# Mutating a nanobody against the nucleoid-associated protein FTT_0810c

A leucine just past a short glycine-alanine-glycine loop is the landmark of this site on FTT_0810c, a bacterial nucleoid-associated protein. Nearby are a strand and a helical surface with both hydrophobic and acidic side chains.

Target sequence: MNFDMSKLMQQAQKMQEQMKKAQQERENMEVIGESGAGLVTVTMTGKYDVKSVSIDNSLMSEDKEILEDLIAAAVNSAVKKVEENSTASSDIYKMAKDAGIDLPSGINFPFK

Starting nanobody: QWQLVESGGGLVQAGGSLRLSCTASGFAVRDNNIAWYRQTAGNEREWVAFILSSGITRYAKSVKGRFTISRDNAKNTVYLQMNSLKPEDTAVYYCATMERIPGKPSKKHWGQGTPVTVSS

Modelled complex:
Amino acid sequence: MNFDMSKLMQQAQKMQEQMKKAQQERENMEVIGESGAGLVTVTMTGKYDVKSVSIDNSLMSEDKEILEDLIAAAVNSAVKKVEENSTASSDIYKMAKDAGIDLPSGINFPFK
Amino acid sequence: QWQLVESGGGLVQAGGSLRLSCTASGFAVRDNNIAWYRQTAGNEREWVAFILSSGITRYAKSVKGRFTISRDNAKNTVYLQMNSLKPEDTAVYYCATMERIPGKPSKKHWGQGTPVTVSS
Repeated sequence: MNFDMSKLMQQAQKMQEQMKKAQQERENMEVIGESGAGLVTVTMTGKYDVKSVSIDNSLMSEDKEILEDLIAAAVNSAVKKVEENSTASSDIYKMAKDAGIDLPSGINFPFK
Repeated sequence: QWQLVESGGGLVQAGGSLRLSCTASGFAVRDNNIAWYRQTAGNEREWVAFILSSGITRYAKSVKGRFTISRDNAKNTVYLQMNSLKPEDTAVYYCATMERIPGKPSKKHWGQGTPVTVSS
């Protein structure tokens, strides 16, 4: 049976396209970080872009230090959620591919 | 299932004191941020105080120095000690928390509320 390099190249290209689609979907996925039992929420993408901040109206008359603390906590909460959603093989495969390293599928990396 | 149940509300004269309780089930209060809110008729709920899982507490200006939030991890309960009560403190008091759900927006949980009336 002849080894078909053209078919192998097509399969590799399809896998690469699927990996790119999955990475783009992960990067565009939104998470919501929160603080103070929901007093502040932050919407963040998988690329760590902050899309919006929502602040409970009752905080507008409070000391600014309370608001500053809650915003920082909500951002950190969102960052943690992005990290939890972005764990995995797809990030390590992208780094390896950019460096010219071809990793076998199914390798499990503990990046949590 | 995450649940919060408030208790301890009632009628009290101005200058008096009440202690509200917020008993949790389905999660540990030590691992979560818990906040107290209050609501008067025709208005949105307003924040009163919170206690973070770290133990940090913060209070709205209108209650600072008069109210104290605390927790008892063994009873899985958060308390709001309300001293020097004023008629302006008349409201339904709610406790709330946010449940982190992997891959989904966080879910806010409210108790049923406990009414507090402060007579002049």

Nobody has measured binding here; all structures and outcomes are computed predictions. Numbering runs sequentially along each chain, with no antibody scheme. Every mutation is in the nanobody, and each design is compared with its parent, the best design so far.

## CDR3 at the glycine-rich loop

M98->G removes a CDR3 side chain that rests against target E34, A37 and G38. For this variant, predicted affinity declines. No reliable bound arrangement emerges, so there are no new contacts to read, but glycine presumably leaves the loop uncovered.

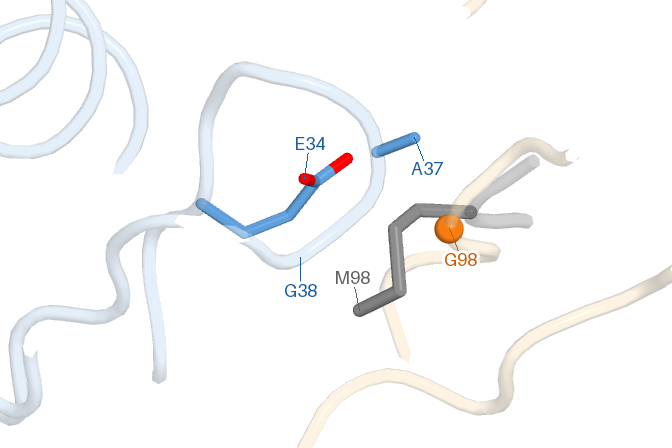
M98->G beside target E34, A37 and G38, with the old side chain gray, the new one orange and target residues blue. Dashes in these pictures mark polar contacts in a single prediction; the discussion ignores those that don't recur across predictions.

M98->E replaces the same methionine with an acid of similar length. With the parent as the baseline, it lowers computed affinity. The complex is again uncertain. Length alone seems insufficient, and a carboxylate near target E34 is probably a poor substitute for nonpolar packing.

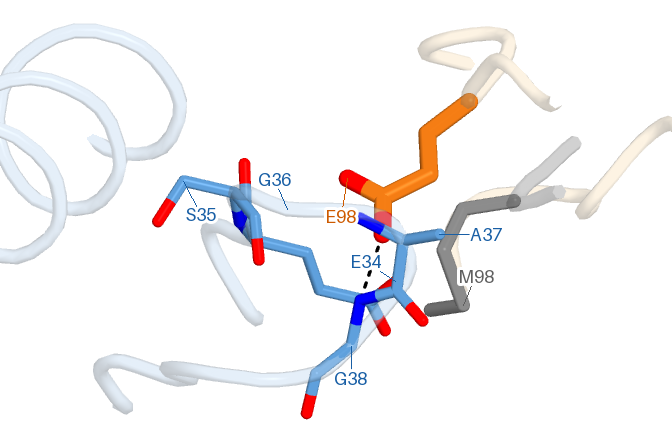
M98->E with target residues E34 through G38.

## CDR2 on the helix, and the neighboring CDRs

F50->D + R100->F changes a CDR2 ring lying on target L39 and L70, plus a CDR3 arginine that pairs with target E84 near K80. Predicted binding is worse than the parent's. The nanobody cannot be placed with confidence. Putting a charge against two leucines is a plausible cost, though losing the salt bridge could also matter.

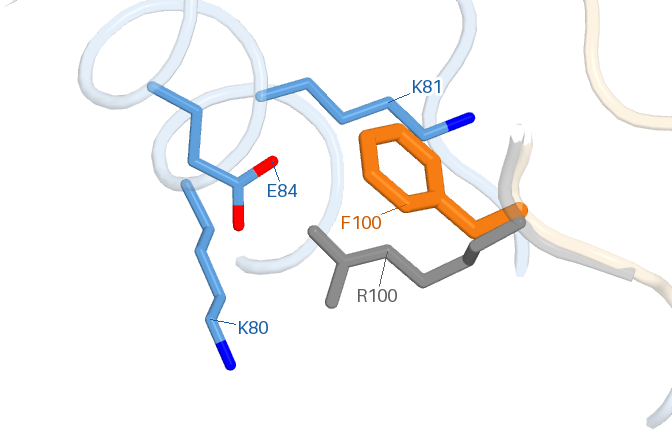
R100->F, overlaid on the parent's pose, with target K80, K81 and E84.

A35->W + R58->N alters a CDR1 alanine that grazes target G36 and A37, and a CDR2 arginine that lies on target I66 and forms a salt bridge with D69. Modelled affinity drops for the pair. Without a dependable structure, I can only suggest that tryptophan crowds the loop, asparagine gives up the charge pair, or both.

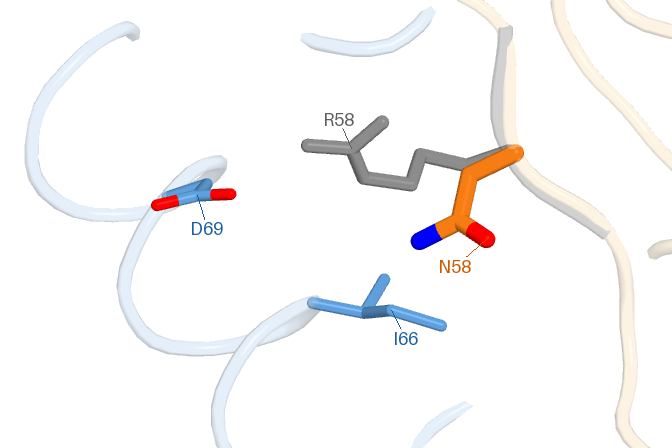
R58->N, overlaid on the parent's pose, with target I66 and D69.

F50->S + K108->V replaces the ring on target L39 and L70 and a CDR3 lysine hydrogen-bonded to the target's A37 backbone. Relative to the parent, this lowers predicted affinity. The binding mode is unresolved. Serine offers little hydrophobic surface and valine's side chain cannot donate a hydrogen bond, so either could be responsible.

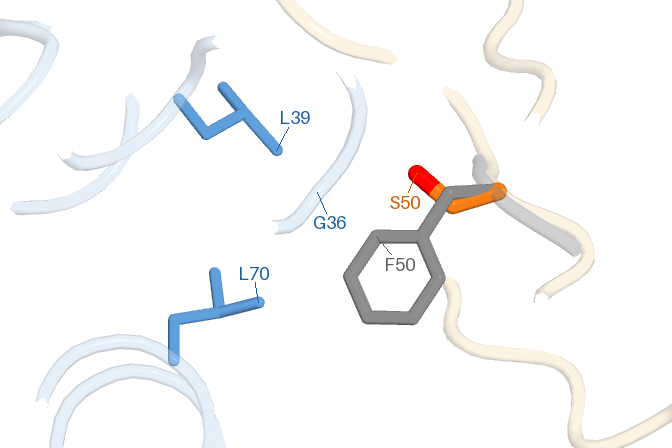
F50->S, superposed on the parent's pose, with target G36, L39 and L70.

T97->E changes a CDR3 residue that only brushes target A37. Binding is expected to be weaker than the parent's. No convincing complex results; perhaps a longer, charged side chain is hard to accommodate so near the loop.

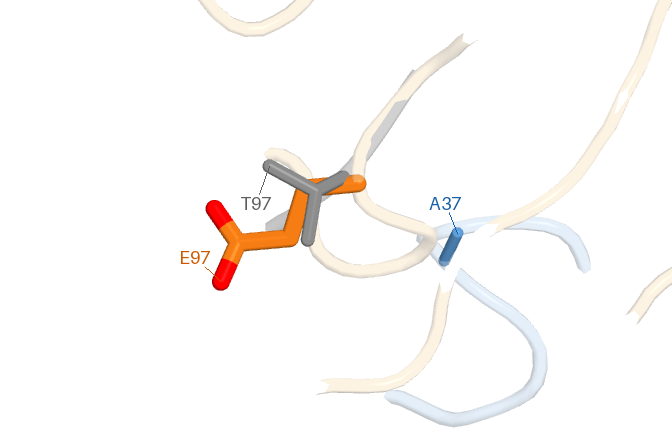
T97->E, superposed on the parent's pose, with target A37.

R58->W changes only the arginine that meets target I66 and D69. For this design, computed affinity falls. Its placement is uncertain too. Tryptophan could supply packing but, like asparagine, has no positive charge, which suggests that the pairing with D69 matters.

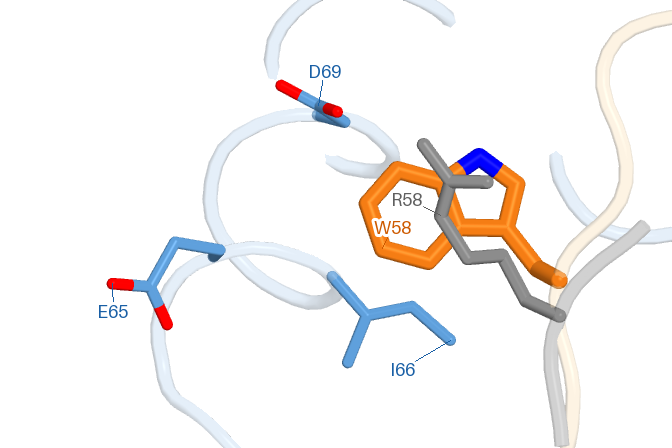
R58->W with target E65, I66 and D69.

## CDR1 and the loop backbone

A28->T sits in CDR1, where the alanine has no lasting contact with the target. It keeps predicted affinity at about the parent's level. Threonine makes no steady contact either, which likely explains the result. The starting sequence is still the parent.

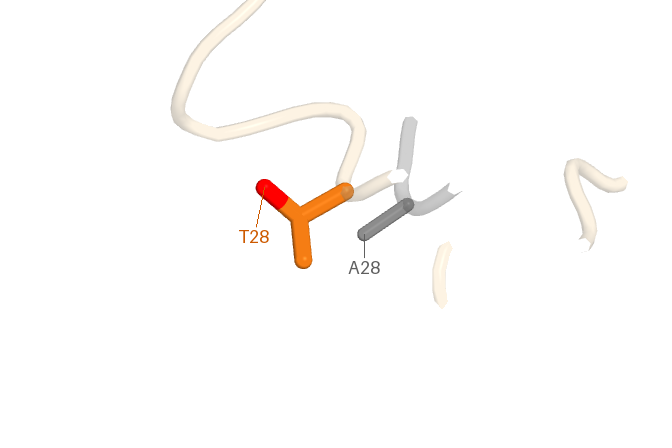
A28->T, with no target residue close enough to draw.

N33->D changes a CDR1 asparagine in light contact with target E34, G36 and A37. Modelled binding is far better than the parent's, and this design becomes the new parent.

D33 settles against target G36 and hydrogen-bonds to its backbone. Elsewhere, nanobody F50 reaches target I66 and nanobody K64 pairs with target D63, while nanobody W47 loses a backbone hydrogen bond to target S58. Glycine leaves its backbone accessible, so a short, strong acceptor may gain enough there to offset the like charge of target E34.

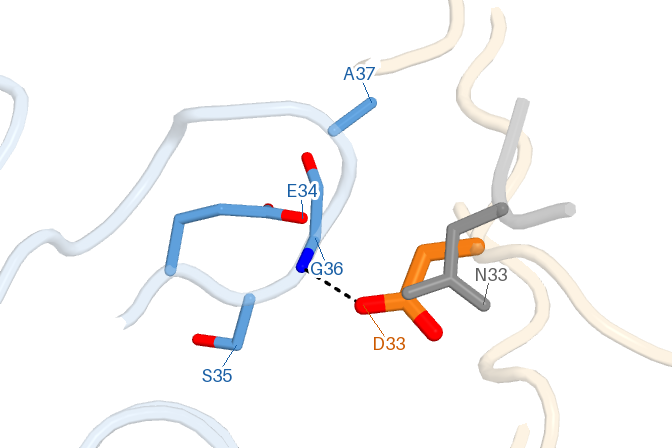
N33->D with target E34, S35, G36 and A37.

D33->N + I56->E reverts the aspartate on target G36 and changes a CDR2 isoleucine that skims target D69. For this variant, predicted affinity holds roughly steady, and the parent stays.

N33 now leans on target A37. Nanobody E44 and W47 gain hydrogen bonds to target N57 and S58, and nanobody F50 meets target G36, while the nanobody's K64 salt bridge and K108 hydrogen bond disappear. The previous design would lead you to expect a loss. Compensation is possible, but the contacts do not clearly explain the tie.

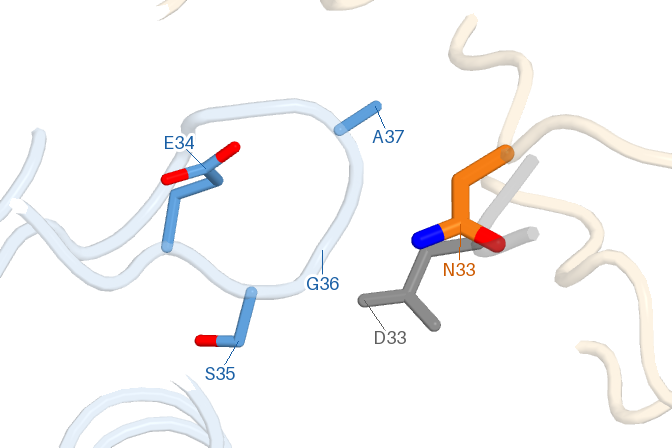
D33->N with target E34, S35, G36 and A37.

## From the strand to the leucine patch

S106->L replaces a CDR3 serine that hydrogen-bonds to target K81. Against the parent, it raises computed affinity and is carried forward. Leucine lies across target I32, E34 and T41. Reaching this strand surface is apparently worth more than the serine's hydrogen bond.

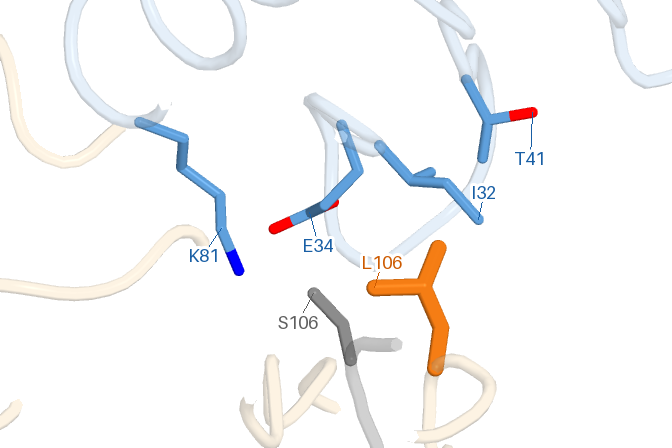
S106->L with target I32, E34, T41 and K81.

D33->I + A35->V changes the aspartate, now against target S35 and G36, and the alanine at the edge of target G36 and A37. Predicted binding is far worse than the parent's. No trustworthy pose remains. Isoleucine cannot keep the side-chain hydrogen bond, and two branched residues may crowd the loop, but their effects cannot be separated.

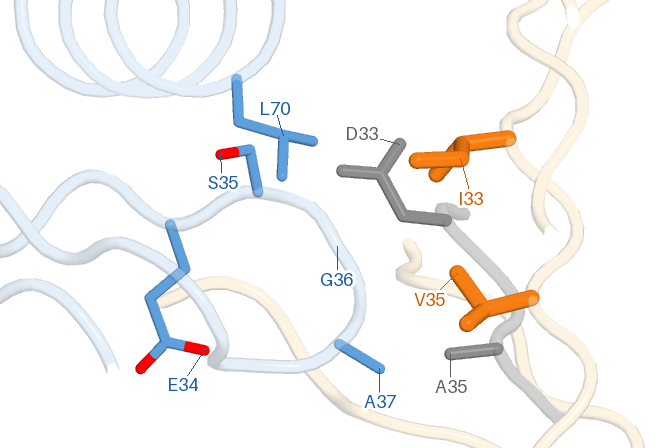
D33->I + A35->V with target E34 through A37 and L70.

F50->Y adds a hydroxyl to the ring that contacts target L39, I66 and L70. For this design, modelled affinity declines. Tyrosine keeps both leucines but loses I66. Nanobody D33 also trades target S35 for A37, and nanobody L106 leaves target T41. The hydroxyl probably sits awkwardly in this hydrophobic patch and shifts the interface.

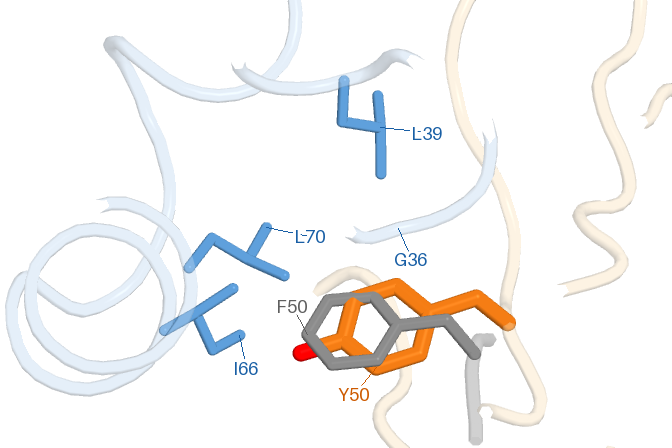
F50->Y with target G36, L39, I66 and L70.

## The CDR3 and CDR2 edges

R100->T + K104->G removes two positive charges from CDR3. In this parent the arginine forms a salt bridge with target E34, while the lysine has no stable partner. Together the mutations raise predicted affinity above the parent's, and both are kept.

T100 sits against target K81 and hydrogen-bonds to it, G104 grazes target I32, and nanobody I56 closes onto target D69. A small neutral hydroxyl may suit the target's lysine, or glycine may ease the loop's turn; neither is tested alone.

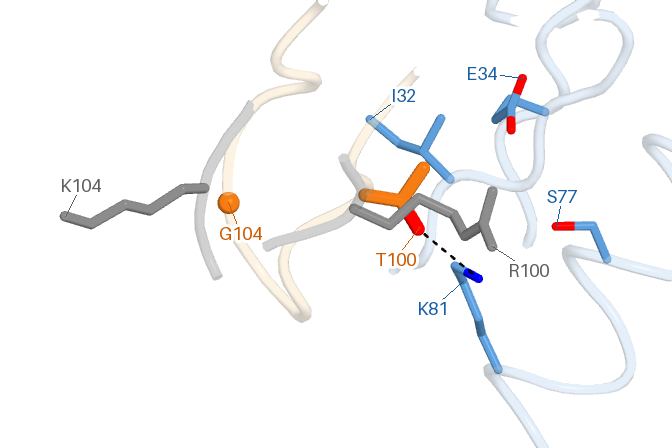
R100->T + K104->G with target I32, E34, S77 and K81.

L52->V + I56->M changes two CDR2 residues: a leucine lightly touching target G36, D69, L70 and A73, and the isoleucine on target D69. Computed binding is far weaker than the parent's.

V52 has no steady contact, and M56 only brushes D69. Nanobody R58 and T100 lose their packing on target E65 and K81, although nanobody F50 gains target G36. The leucine may fill more useful space than its light contacts suggest, but methionine could share the blame.

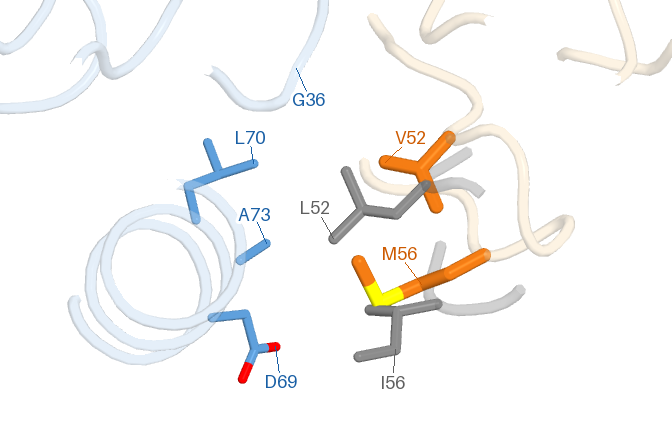
L52->V + I56->M with target G36, D69, L70 and A73.

L106->Q puts a polar side chain where leucine covers target I32 and T41. Predicted affinity is essentially unchanged, so leucine stays. Glutamine keeps I32 but not T41, and nanobody T100 loses its packing on target K81. Taken with the serine result, this suggests that reaching I32 matters more than being strictly hydrophobic.

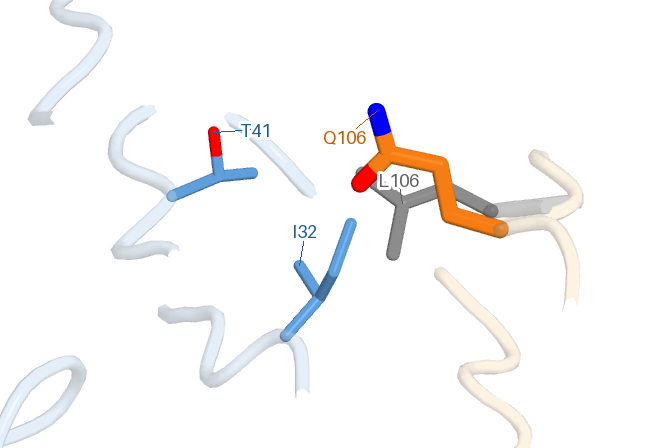
L106->Q with target I32 and T41.

I56->T shortens the side chain resting on target D69. It leaves modelled affinity near the parent's baseline and is not adopted. Threonine makes only glancing contact with D69, so close packing here looks dispensable.

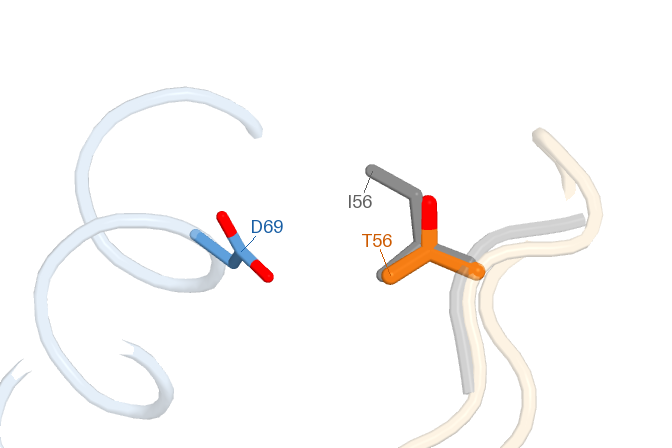
I56->T with target D69.

## Around the glycine-rich loop and target L39

D33->L + A35->Q replaces the aspartate bonded to the target's G36 backbone and the alanine skirting target G36 and A37. Binding is predicted to be far worse than the parent's. The design has no well-defined bound position. As with the isoleucine and valine pair, a lost polar contact, added bulk or both could be the cause.

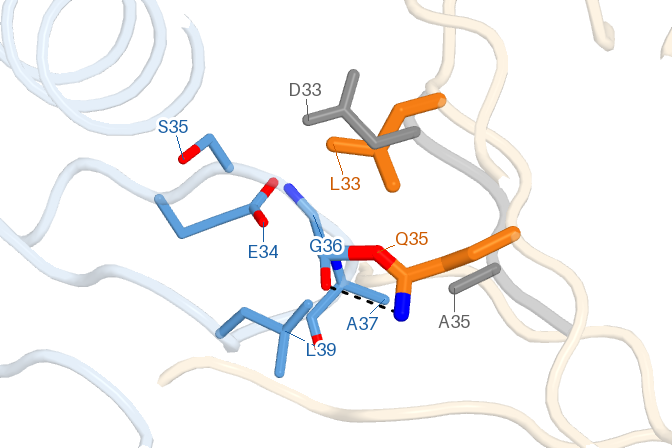
D33->L + A35->Q with target E34 through A37 and L39.

F50->Y is now made on the updated parent, whose phenylalanine still touches target L39, I66 and L70. For this variant, computed affinity declines. Tyrosine again loses I66, and nanobody D33, I56 and R58 lose packing on target S35, D69 and E65, respectively. The same result in two backgrounds supports the idea that this patch prefers a ring without a hydroxyl.

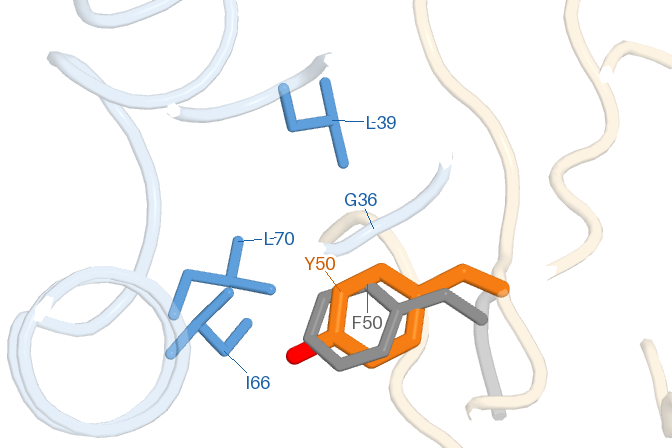
F50->Y with target G36, L39, I66 and L70.

## The whole interface

The top-ranked design carries N33->D + R100->T + K104->G + S106->L. Its predicted binding is far better than the starting nanobody's, and its interface is modelled with moderate confidence.

Final sequence: QWQLVESGGGLVQAGGSLRLSCTASGFAVRDNDIAWYRQTAGNEREWVAFILSSGITRYAKSVKGRFTISRDNAKNTVYLQMNSLKPEDTAVYYCATMETIPGGPLKKHWGQGTPVTVSS

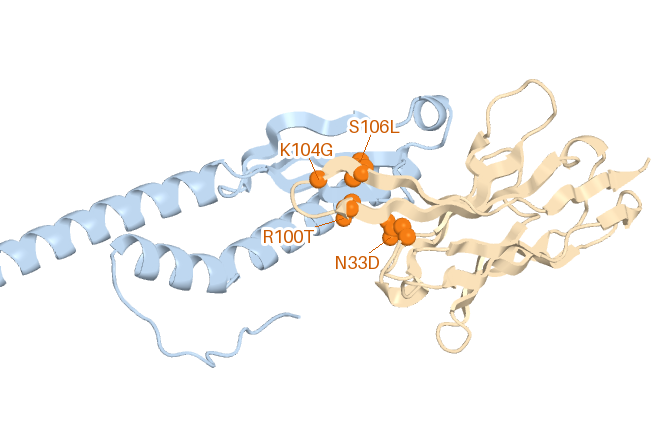
The final complex, with the target pale blue, the nanobody pale orange and side chains that differ from the start as orange spheres.

At the center of the interface, the predictions favor phenylalanine at nanobody position 50 against target L39, I66 and L70, arginine at 58 for target D69, and methionine at 98 over target E34 and A37. Framework W47 also covers target L39, L59, E62 and I66, and framework K61 pairs with target D63, but neither is varied here.

At the target's glycine-rich loop, they favor a short polar residue at nanobody position 33 alongside a small one at 35. Aspartate ranks far above asparagine as a single change, though asparagine ties when accompanied by E56. Nanobody K108 supplies a hydrogen bond to the same loop's backbone. Elsewhere in CDR3, they favor T100 and G104 as a pair, and a side chain at 106 long enough to reach target I32, such as leucine or glutamine. Nanobody positions 28 and 56 both tolerate threonine.

The predictions argue against tyrosine at nanobody position 50, tryptophan at 58, glutamate at 97, and glycine or glutamate at 98. The largest predicted losses come from combining V52 with M56, and from pairing a hydrophobic residue at 33 with a larger one at 35.